# A nanobody on the helix-and-strand surface of 6-carboxy-5,6,7,8-tetrahydropterin synthase

A phenylalanine projects from a helix of 6-carboxy-5,6,7,8-tetrahydropterin synthase from Myxococcota, one turn away from a glutamate. With a neighbouring helix and a strand, it forms the site addressed here by a 117-residue nanobody. All structures and changes in binding described below are predictions, not measurements.

Target sequence: MARAVFTVSEEVRFCYGHRLLDYVGRCARIHGHNARVELVLGAETLDRRGFVMDFGDLEEVARRFIDDTLDHRLLLRRDDPVIPSLTAAGEVFVALDENPTAEFLARFIFEALTARAIPLKAVRFWETETSVATYEP

Starting nanobody: DVQLVESGGGVVQPGGSLRLSCVASGYPFYLLDMGWYRQAPGKEREKVAHISLFGRITYADSAKGRFTISRDESKNTVYLQMNSLRPEDTAAYYCRADTPENLRSYWGQGTLVTVSS

A model of the two together, with the target as the first chain:
Amino acid sequence: MARAVFTVSEEVRFCYGHRLLDYVGRCARIHGHNARVELVLGAETLDRRGFVMDFGDLEEVARRFIDDTLDHRLLLRRDDPVIPSLTAAGEVFVALDENPTAEFLARFIFEALTARAIPLKAVRFWETETSVATYEP
Amino acid sequence: DVQLVESGGGVVQPGGSLRLSCVASGYPFYLLDMGWYRQAPGKEREKVAHISLFGRITYADSAKGRFTISRDESKNTVYLQMNSLRPEDTAAYYCRADTPENLRSYWGQGTLVTVSS
Repeated sequence: MARAVFTVSEEVRFCYGHRLLDYVGRCARIHGHNARVELVLGAETLDRRGFVMDFGDLEEVARRFIDDTLDHRLLLRRDDPVIPSLTAAGEVFVALDENPTAEFLARFIFEALTARAIPLKAVRFWETETSVATYEP
Repeated sequence: DVQLVESGGGVVQPGGSLRLSCVASGYPFYLLDMGWYRQAPGKEREKVAHISLFGRITYADSAKGRFTISRDESKNTVYLQMNSLRPEDTAAYYCRADTPENLRSYWGQGTLVTVSS
């Protein structure tokens, strides 16, 4: 039986570049997205202040995480053959264990923030205005 | 740059236990893959245990069932709990961190573990 759950959401916008390996199509070329991420938090009960989590605290943690990892970064799978060239050029990139798809990035954000005790229910990752991947374990 | 400081090494009898600690600074800890390596005299450095930024854990065969790696985000610390120690576990133990940004690796100074009767 479903129980009533308090939920709150916070949105973070950023941009990134990426490409997908082992893929046939336009996403095999390095390209960029203006992304929107919705963090959905939930709790069955509220804290003593009446919150699931303080919106200010949530915004600060989420923005800092995105700024530290994804914002304005070139995201690549760690075995991408372009990496030696980027390293030689002194360029910055972020290496990830899997293709940096919207699906993987939603999970990446979910797992990283839950490791910091954020009570996430879901992460929704808009790669475009209309294309969204949701990670809800 | 990531800075890593190990502690917790020492001398212990066979069958004993030790807990190693490694405090990381200079990079957001939750973005680090962390690991423990060891090097016995005259041997090459070998992986003992690894814990990813997502908490995925792997162990070398020699460590399985006896050693436990864990991380405490509030203290920016990774631990290696070593139980049922054997003389062949005698080595310098090194903490390693890997950043996803530019695939950089960093090492601590090492802490010595001696298992002898």

Residues are numbered sequentially along each chain, not by an antibody scheme. The phenylalanine is the target's F108, and the glutamate is E111. The binder's CDR1 lies against target F65, D68 and R116, CDR2 covers F108 and E111, and CDR3 hydrogen-bonds to the backbone around F93 and A95. Substitutions are always in the binder. Each mutant is built on and compared with the reference, the best design so far.

## Around the target's F65 and F108

The first mutant combines L53->W and L103->V. In CDR2, L53 only grazes target F108, while L103 in CDR3 rests on target R78, I83, F93 and A95. Compared with the reference, the pair is predicted to reduce affinity greatly. No reliable binding mode emerges. Tryptophan may be too bulky or valine too short, and the two effects cannot be separated.

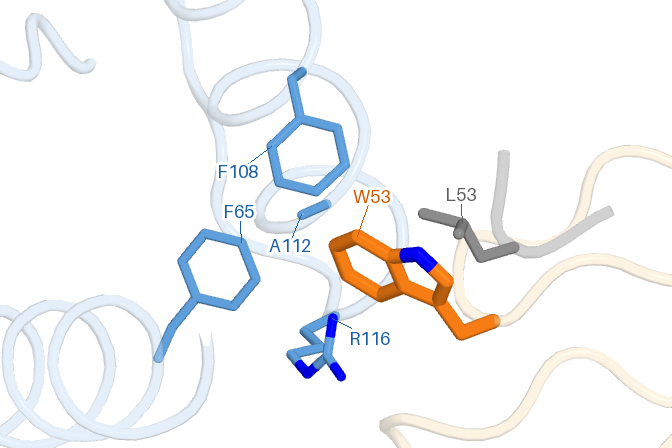
L53->W beside target F65, F108, A112 and R116, with the old side chain in gray, the new one in orange and target residues in blue. In every panel, a dashed line is a polar contact in that particular model; a bond that most other predictions lack is treated as absent in the text.

Y30->R replaces a CDR1 tyrosine that lies against target F65 and R116 and hydrogen-bonds to D68. This mutant is expected to be a much worse binder. Its placement on the target becomes uncertain, plausibly because the new positive charge sits near the target's R64 and R116.

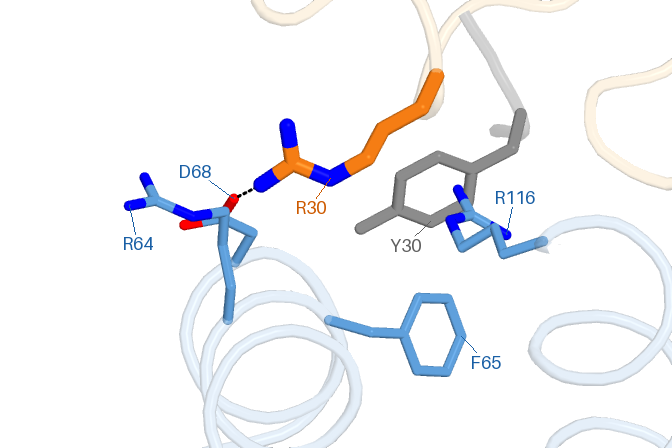
Y30->R with target R64, F65, D68 and R116.

Y30->P changes the same tyrosine, together with N102->D in CDR3. N102 leans on target F93 and hydrogen-bonds to the backbone of E91 and F93. Modelled binding falls sharply, and no dependable complex is found. Proline constrains the loop and aspartate lacks asparagine's side-chain hydrogen-bond donor, so either could be responsible.

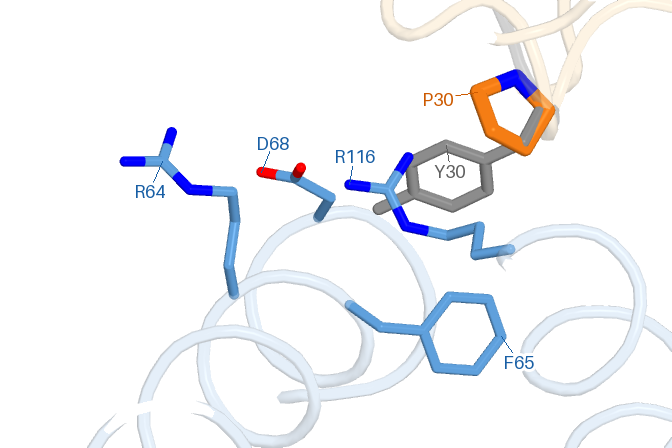
Y30->P, laid onto the reference pose, with target R64, F65, D68 and R116.

## CDR2 and the helix bearing E111

F54->R replaces a CDR2 ring that sits on target F108 and E111. The predicted outcome is a gain, and the mutant becomes the reference. R54 forms salt bridges with target D97 and E111 and lies along F104, F108, E111 and A112. Binder L53 now settles on F108, while L103 loses target R78. Arginine probably suits the spot because its hydrocarbon stem covers the helix while its tip reaches the acids, despite the like charge of target R107 nearby.

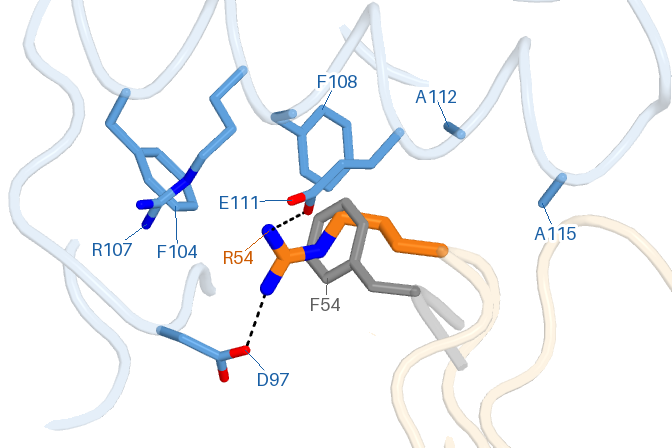
F54->R with target D97, F104, R107, F108, E111 and A112.

Y30->E is paired with R56->Y. Besides its earlier contacts, Y30 now hydrogen-bonds to target R116 through backbone, and R56 in CDR2 forms a salt bridge with target E111, close to R107. The computed consequence for complex formation is a large loss. The mutant finds no convincing position. Glutamate may be repelled by target D68, and tyrosine cannot keep the salt bridge.

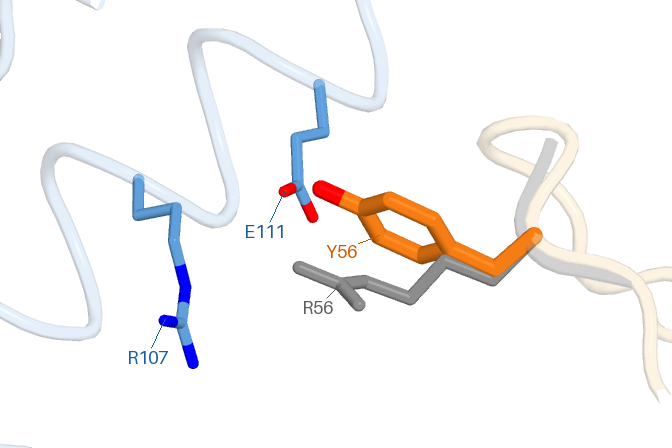
R56->Y, laid onto the reference pose, with target R107 and E111.

G55->L adds a side chain where CDR2 just brushes target A115. It is predicted to leave affinity about the same and is not kept. The leucine does rest on A115, but this small contact appears to add little here.

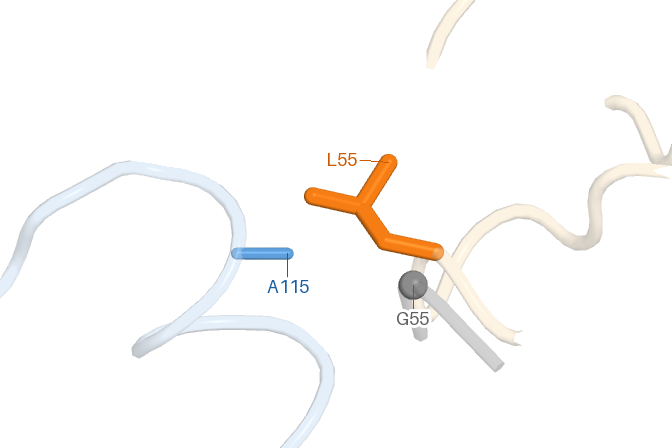
G55->L beside target A115.

R54->L and E101->N each neutralize a charge. R54 pairs with target D97 and E111, while E101 in CDR3 pairs with target R73 and touches V92. The result is expected to be a far weaker binder, and it has no well-defined pose. Giving up salt bridges in both loops may contribute, though neither substitution is tested alone.

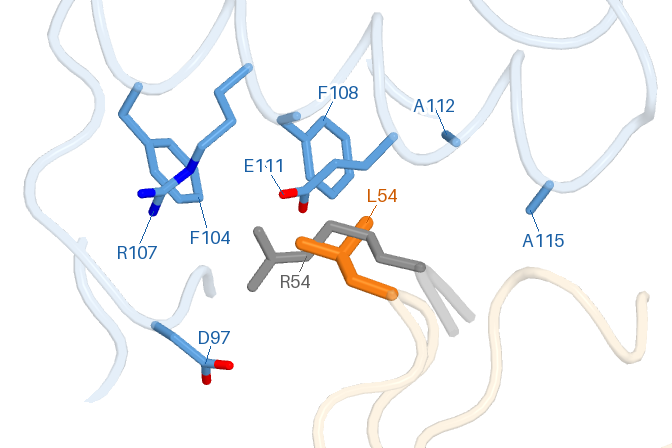
R54->L with target D97, F104, F108, E111 and A112.

## Between the target's strand and helices

P100->K and N102->Y alter the stretch of CDR3 that follows the target's backbone. P100 makes a main-chain hydrogen bond with target A95, and N102 bonds to the backbone of E91 and F93. Predicted binding is severely reduced, with no trustworthy arrangement of the chains. Tyrosine cannot mimic asparagine's amide, and lysine may bring a charge into nonpolar surroundings.

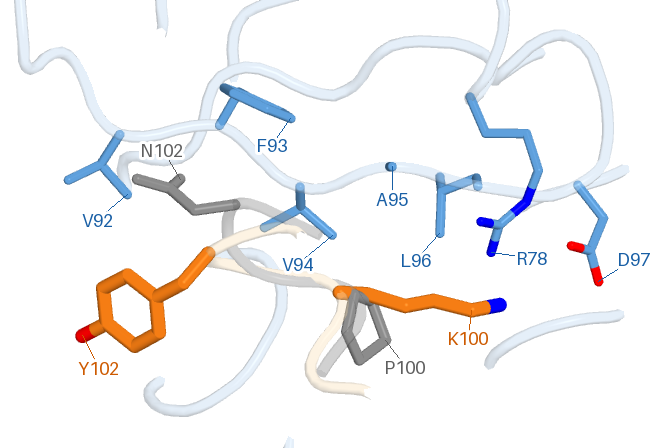
N102->Y and P100->K, laid onto the reference pose, with target V92, F93, V94 and A95.

L53->F comes with P100->M. L53 rests on target F108, and P100 contributes only its main-chain bond to A95. The modelled outcome is a gain, and both substitutions enter the reference. F53 spans target F65 and F108 and makes a backbone hydrogen bond to R116. M100 keeps the A95 bond and reaches T69, V94 and F108, while binder R54 loses target F104. Fuller nonpolar coverage around F108 is the likely benefit, although each residue's share is unknown.

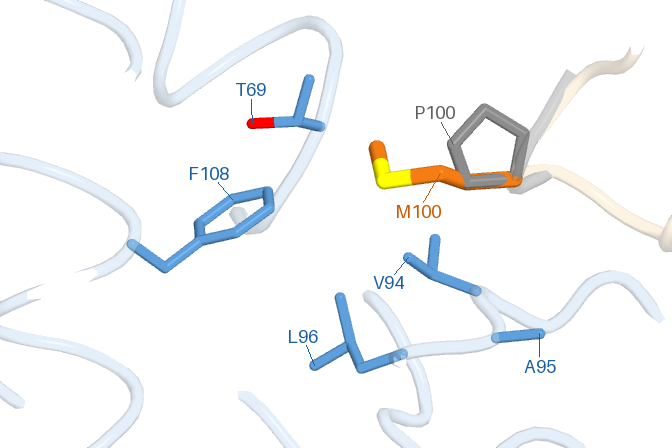
P100->M with target T69, V94, A95, L96 and F108.

Y30->R returns, this time with R54->K. Y30 contacts target D68 and R116, and R54 bridges to D97 and E111. The predicted effect on complex formation is a heavy loss, and the pose is unresolved. Since Y30->R has a similar effect alone, this says little about lysine at 54.

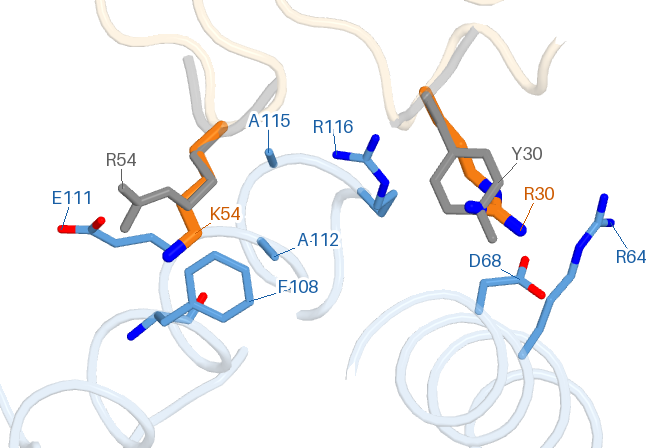
R54->K and Y30->R, laid onto the reference pose, with target R64, D68, F108, E111 and R116.

F53->E and M100->T change the residues that flank target F108, where F53 also covers F65 and M100 also covers T69 and V94. Together they are predicted to weaken affinity drastically. No credible complex remains, probably because a carboxylate and a short polar side chain make poor partners for this nonpolar patch.

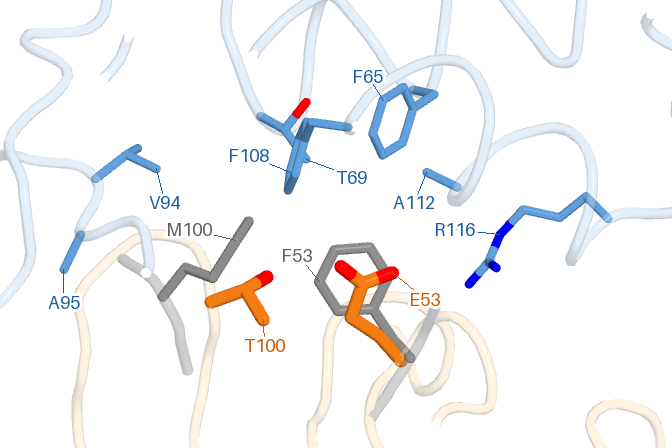
M100->T and F53->E, laid onto the reference pose, with target F65, T69, V94 and F108.

F53->D and R54->Y replace the ring on target F65 and F108 and the arginine paired with D97 and E111. This is expected to be a much poorer binder. D53 leaves both target rings and only skims R116, and binder M100 loses target T69. Y54 still covers F108, E111 and A112, but without salt bridges. Losing the aromatic packing at 53 is a plausible part of the cost.

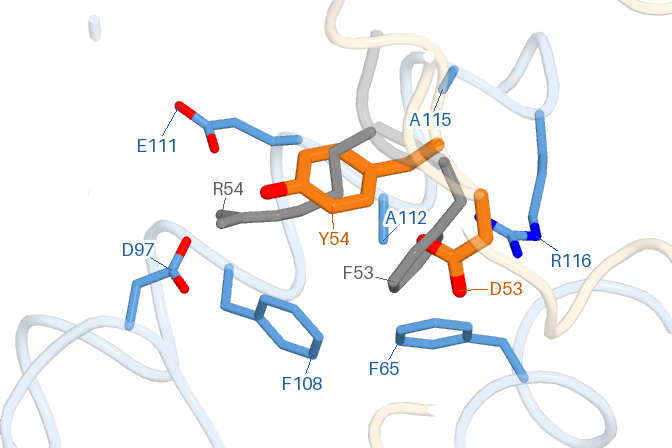
R54->Y and F53->D with target F65, D97, F108, E111 and R116.

## The charged edge at D97 and E111

R54->Y is next combined with L103->I. R54 holds its salt bridges to target D97 and E111, and L103 lies on target I83, F93 and A95. Modelled binding is reduced. I103 retains those partners, while Y54 keeps the helix packing and offers D97 a neutral hydrogen bond. The weaker polar pairing may matter, but so may the branched shape of isoleucine.

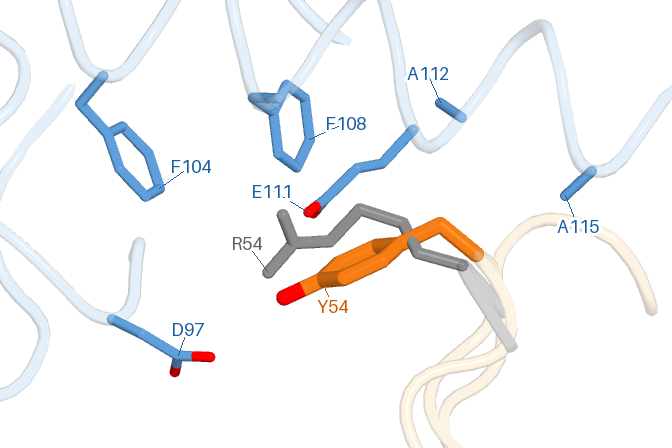
R54->Y with target D97, F108, E111 and A112.

R54->F and E101->I remove the charges facing target D97 and E111 on one side and target R73 on the other. The computed outcome is a wash, and the reference stands. F54 covers F108, E111 and A112, and I101 makes only glancing contacts around R73 and V92. Binder N102 loses its bond to target E91, and L103 loses I83. The contacts do not explain this tolerance, but the salt bridges appear dispensable in this background.

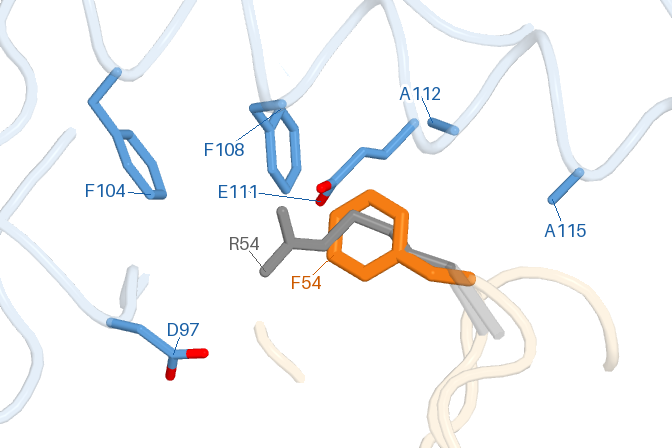
R54->F with target D97, F104, F108, E111 and A112.

Y30->L accompanies R54->M. Y30 hydrogen-bonds to target D68 and contacts R116, while R54 lies on the helix and pairs with its two acidic partners. Little difference in complex formation is predicted, and neither substitution is kept. L30 gives up the D68 bond but retains its packing and backbone bond with R116. M54 keeps the helix contacts, and binder F53 loses target F65. Nonpolar packing seems able to sustain both positions.

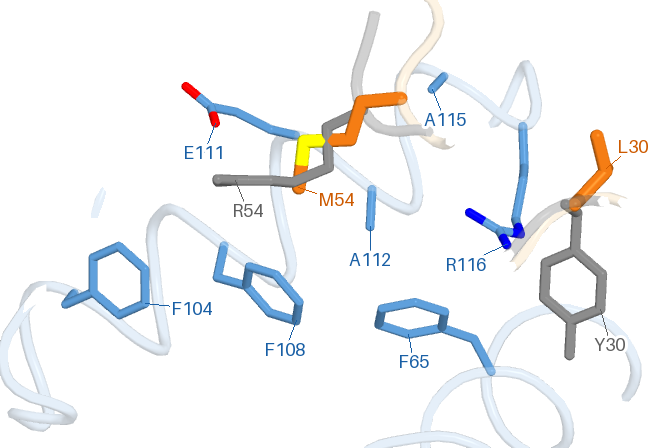
R54->M and Y30->L with target F65, F108, E111, A112 and R116.

## The flanks at A115 and T69

G55->L reappears alongside T58->S, at two CDR2 positions that have no lasting contact with the target. The pair is predicted to enhance affinity and becomes the reference. L55 rests on target A115, while S58 stays clear of the target. G55->L alone is neutral in the earlier background, so the gain could reflect the presence of F53 and M100, an indirect effect of serine on the loop, or both.

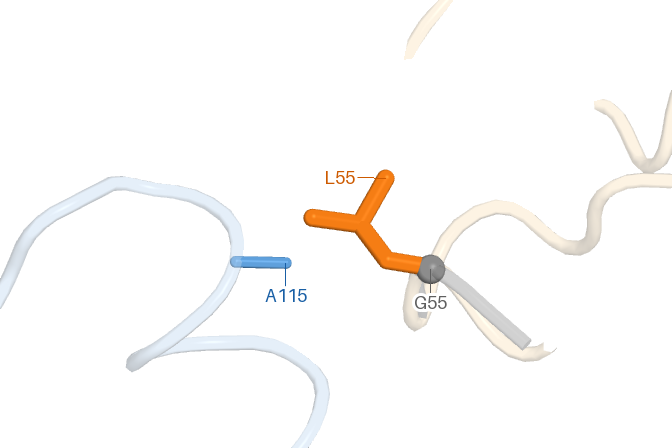
G55->L next to target A115.

L31->R replaces a CDR1 leucine nestled against target F65, D68 and T69. The mutant is expected to be a far worse binder, and it adopts no consistent pose. Although D68 is a potential charge partner, a long cationic side chain probably fits this nonpolar niche poorly.

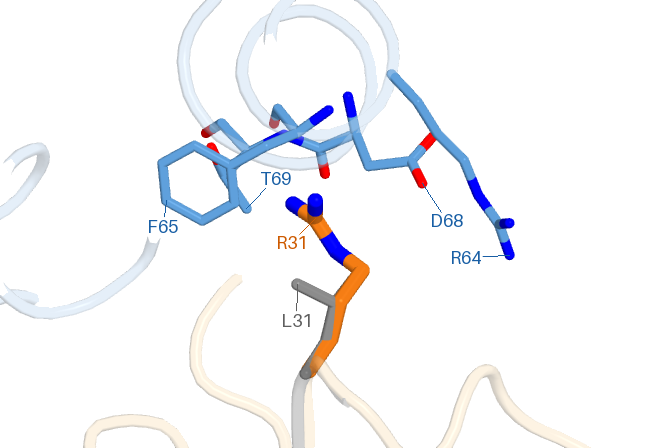
L31->R, laid onto the reference pose, with target R64, F65, D68 and T69.

## What the site asks of a binder

The best design carries L53->F, F54->R, G55->L, T58->S and P100->M. It is predicted to bind far better than the starting nanobody, and its modelled interface is well defined.

Final nanobody: DVQLVESGGGVVQPGGSLRLSCVASGYPFYLLDMGWYRQAPGKEREKVAHISFRLRISYADSAKGRFTISRDESKNTVYLQMNSLRPEDTAAYYCRADTMENLRSYWGQGTLVTVSS

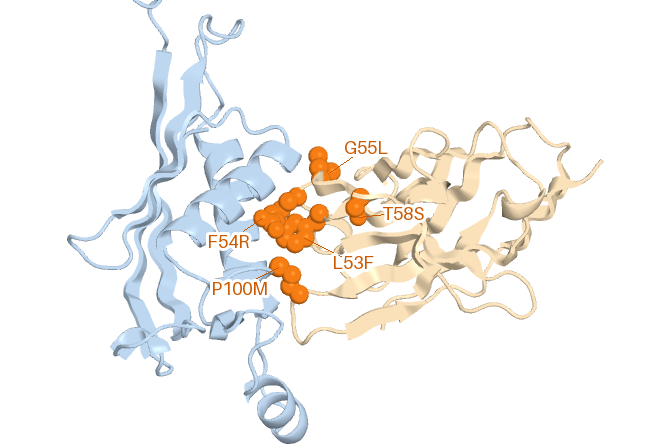
The whole final complex, with the target in pale blue, the binder in pale orange and the side chains that differ from the start as orange spheres.

The predictions favor nonpolar coverage of the target's F65, T69, V94 and F108, supplied by leucine at binder position 31, phenylalanine at 53 and methionine at 100. Position 30 needs to pack against target R116, using tyrosine or, in one combination, leucine. Position 54 calls for a side chain large enough to lie across F108, E111 and A112. Arginine is preferred there and adds salt bridges to D97 and E111, although phenylalanine and methionine are tolerated in particular pairings. Leucine at 55, accompanied by serine at 58, extends the contact to A115.

In CDR3, the favored design keeps main-chain bonds to target F93 and A95, asparagine at 102, and leucine at 103 against I83 and F93. Around the edge, binder R56 pairs with target E111, binder E101 with target R73, and the binder's framework E73 with target R116.

The clearest thing to avoid is arginine at 30 or 31. The predictions also disfavor acids at 30 or 53, proline at 30, tryptophan at 53, tyrosine at 54, lysine or threonine at 100, and replacement of N102, though these are seen only in combination with other substitutions.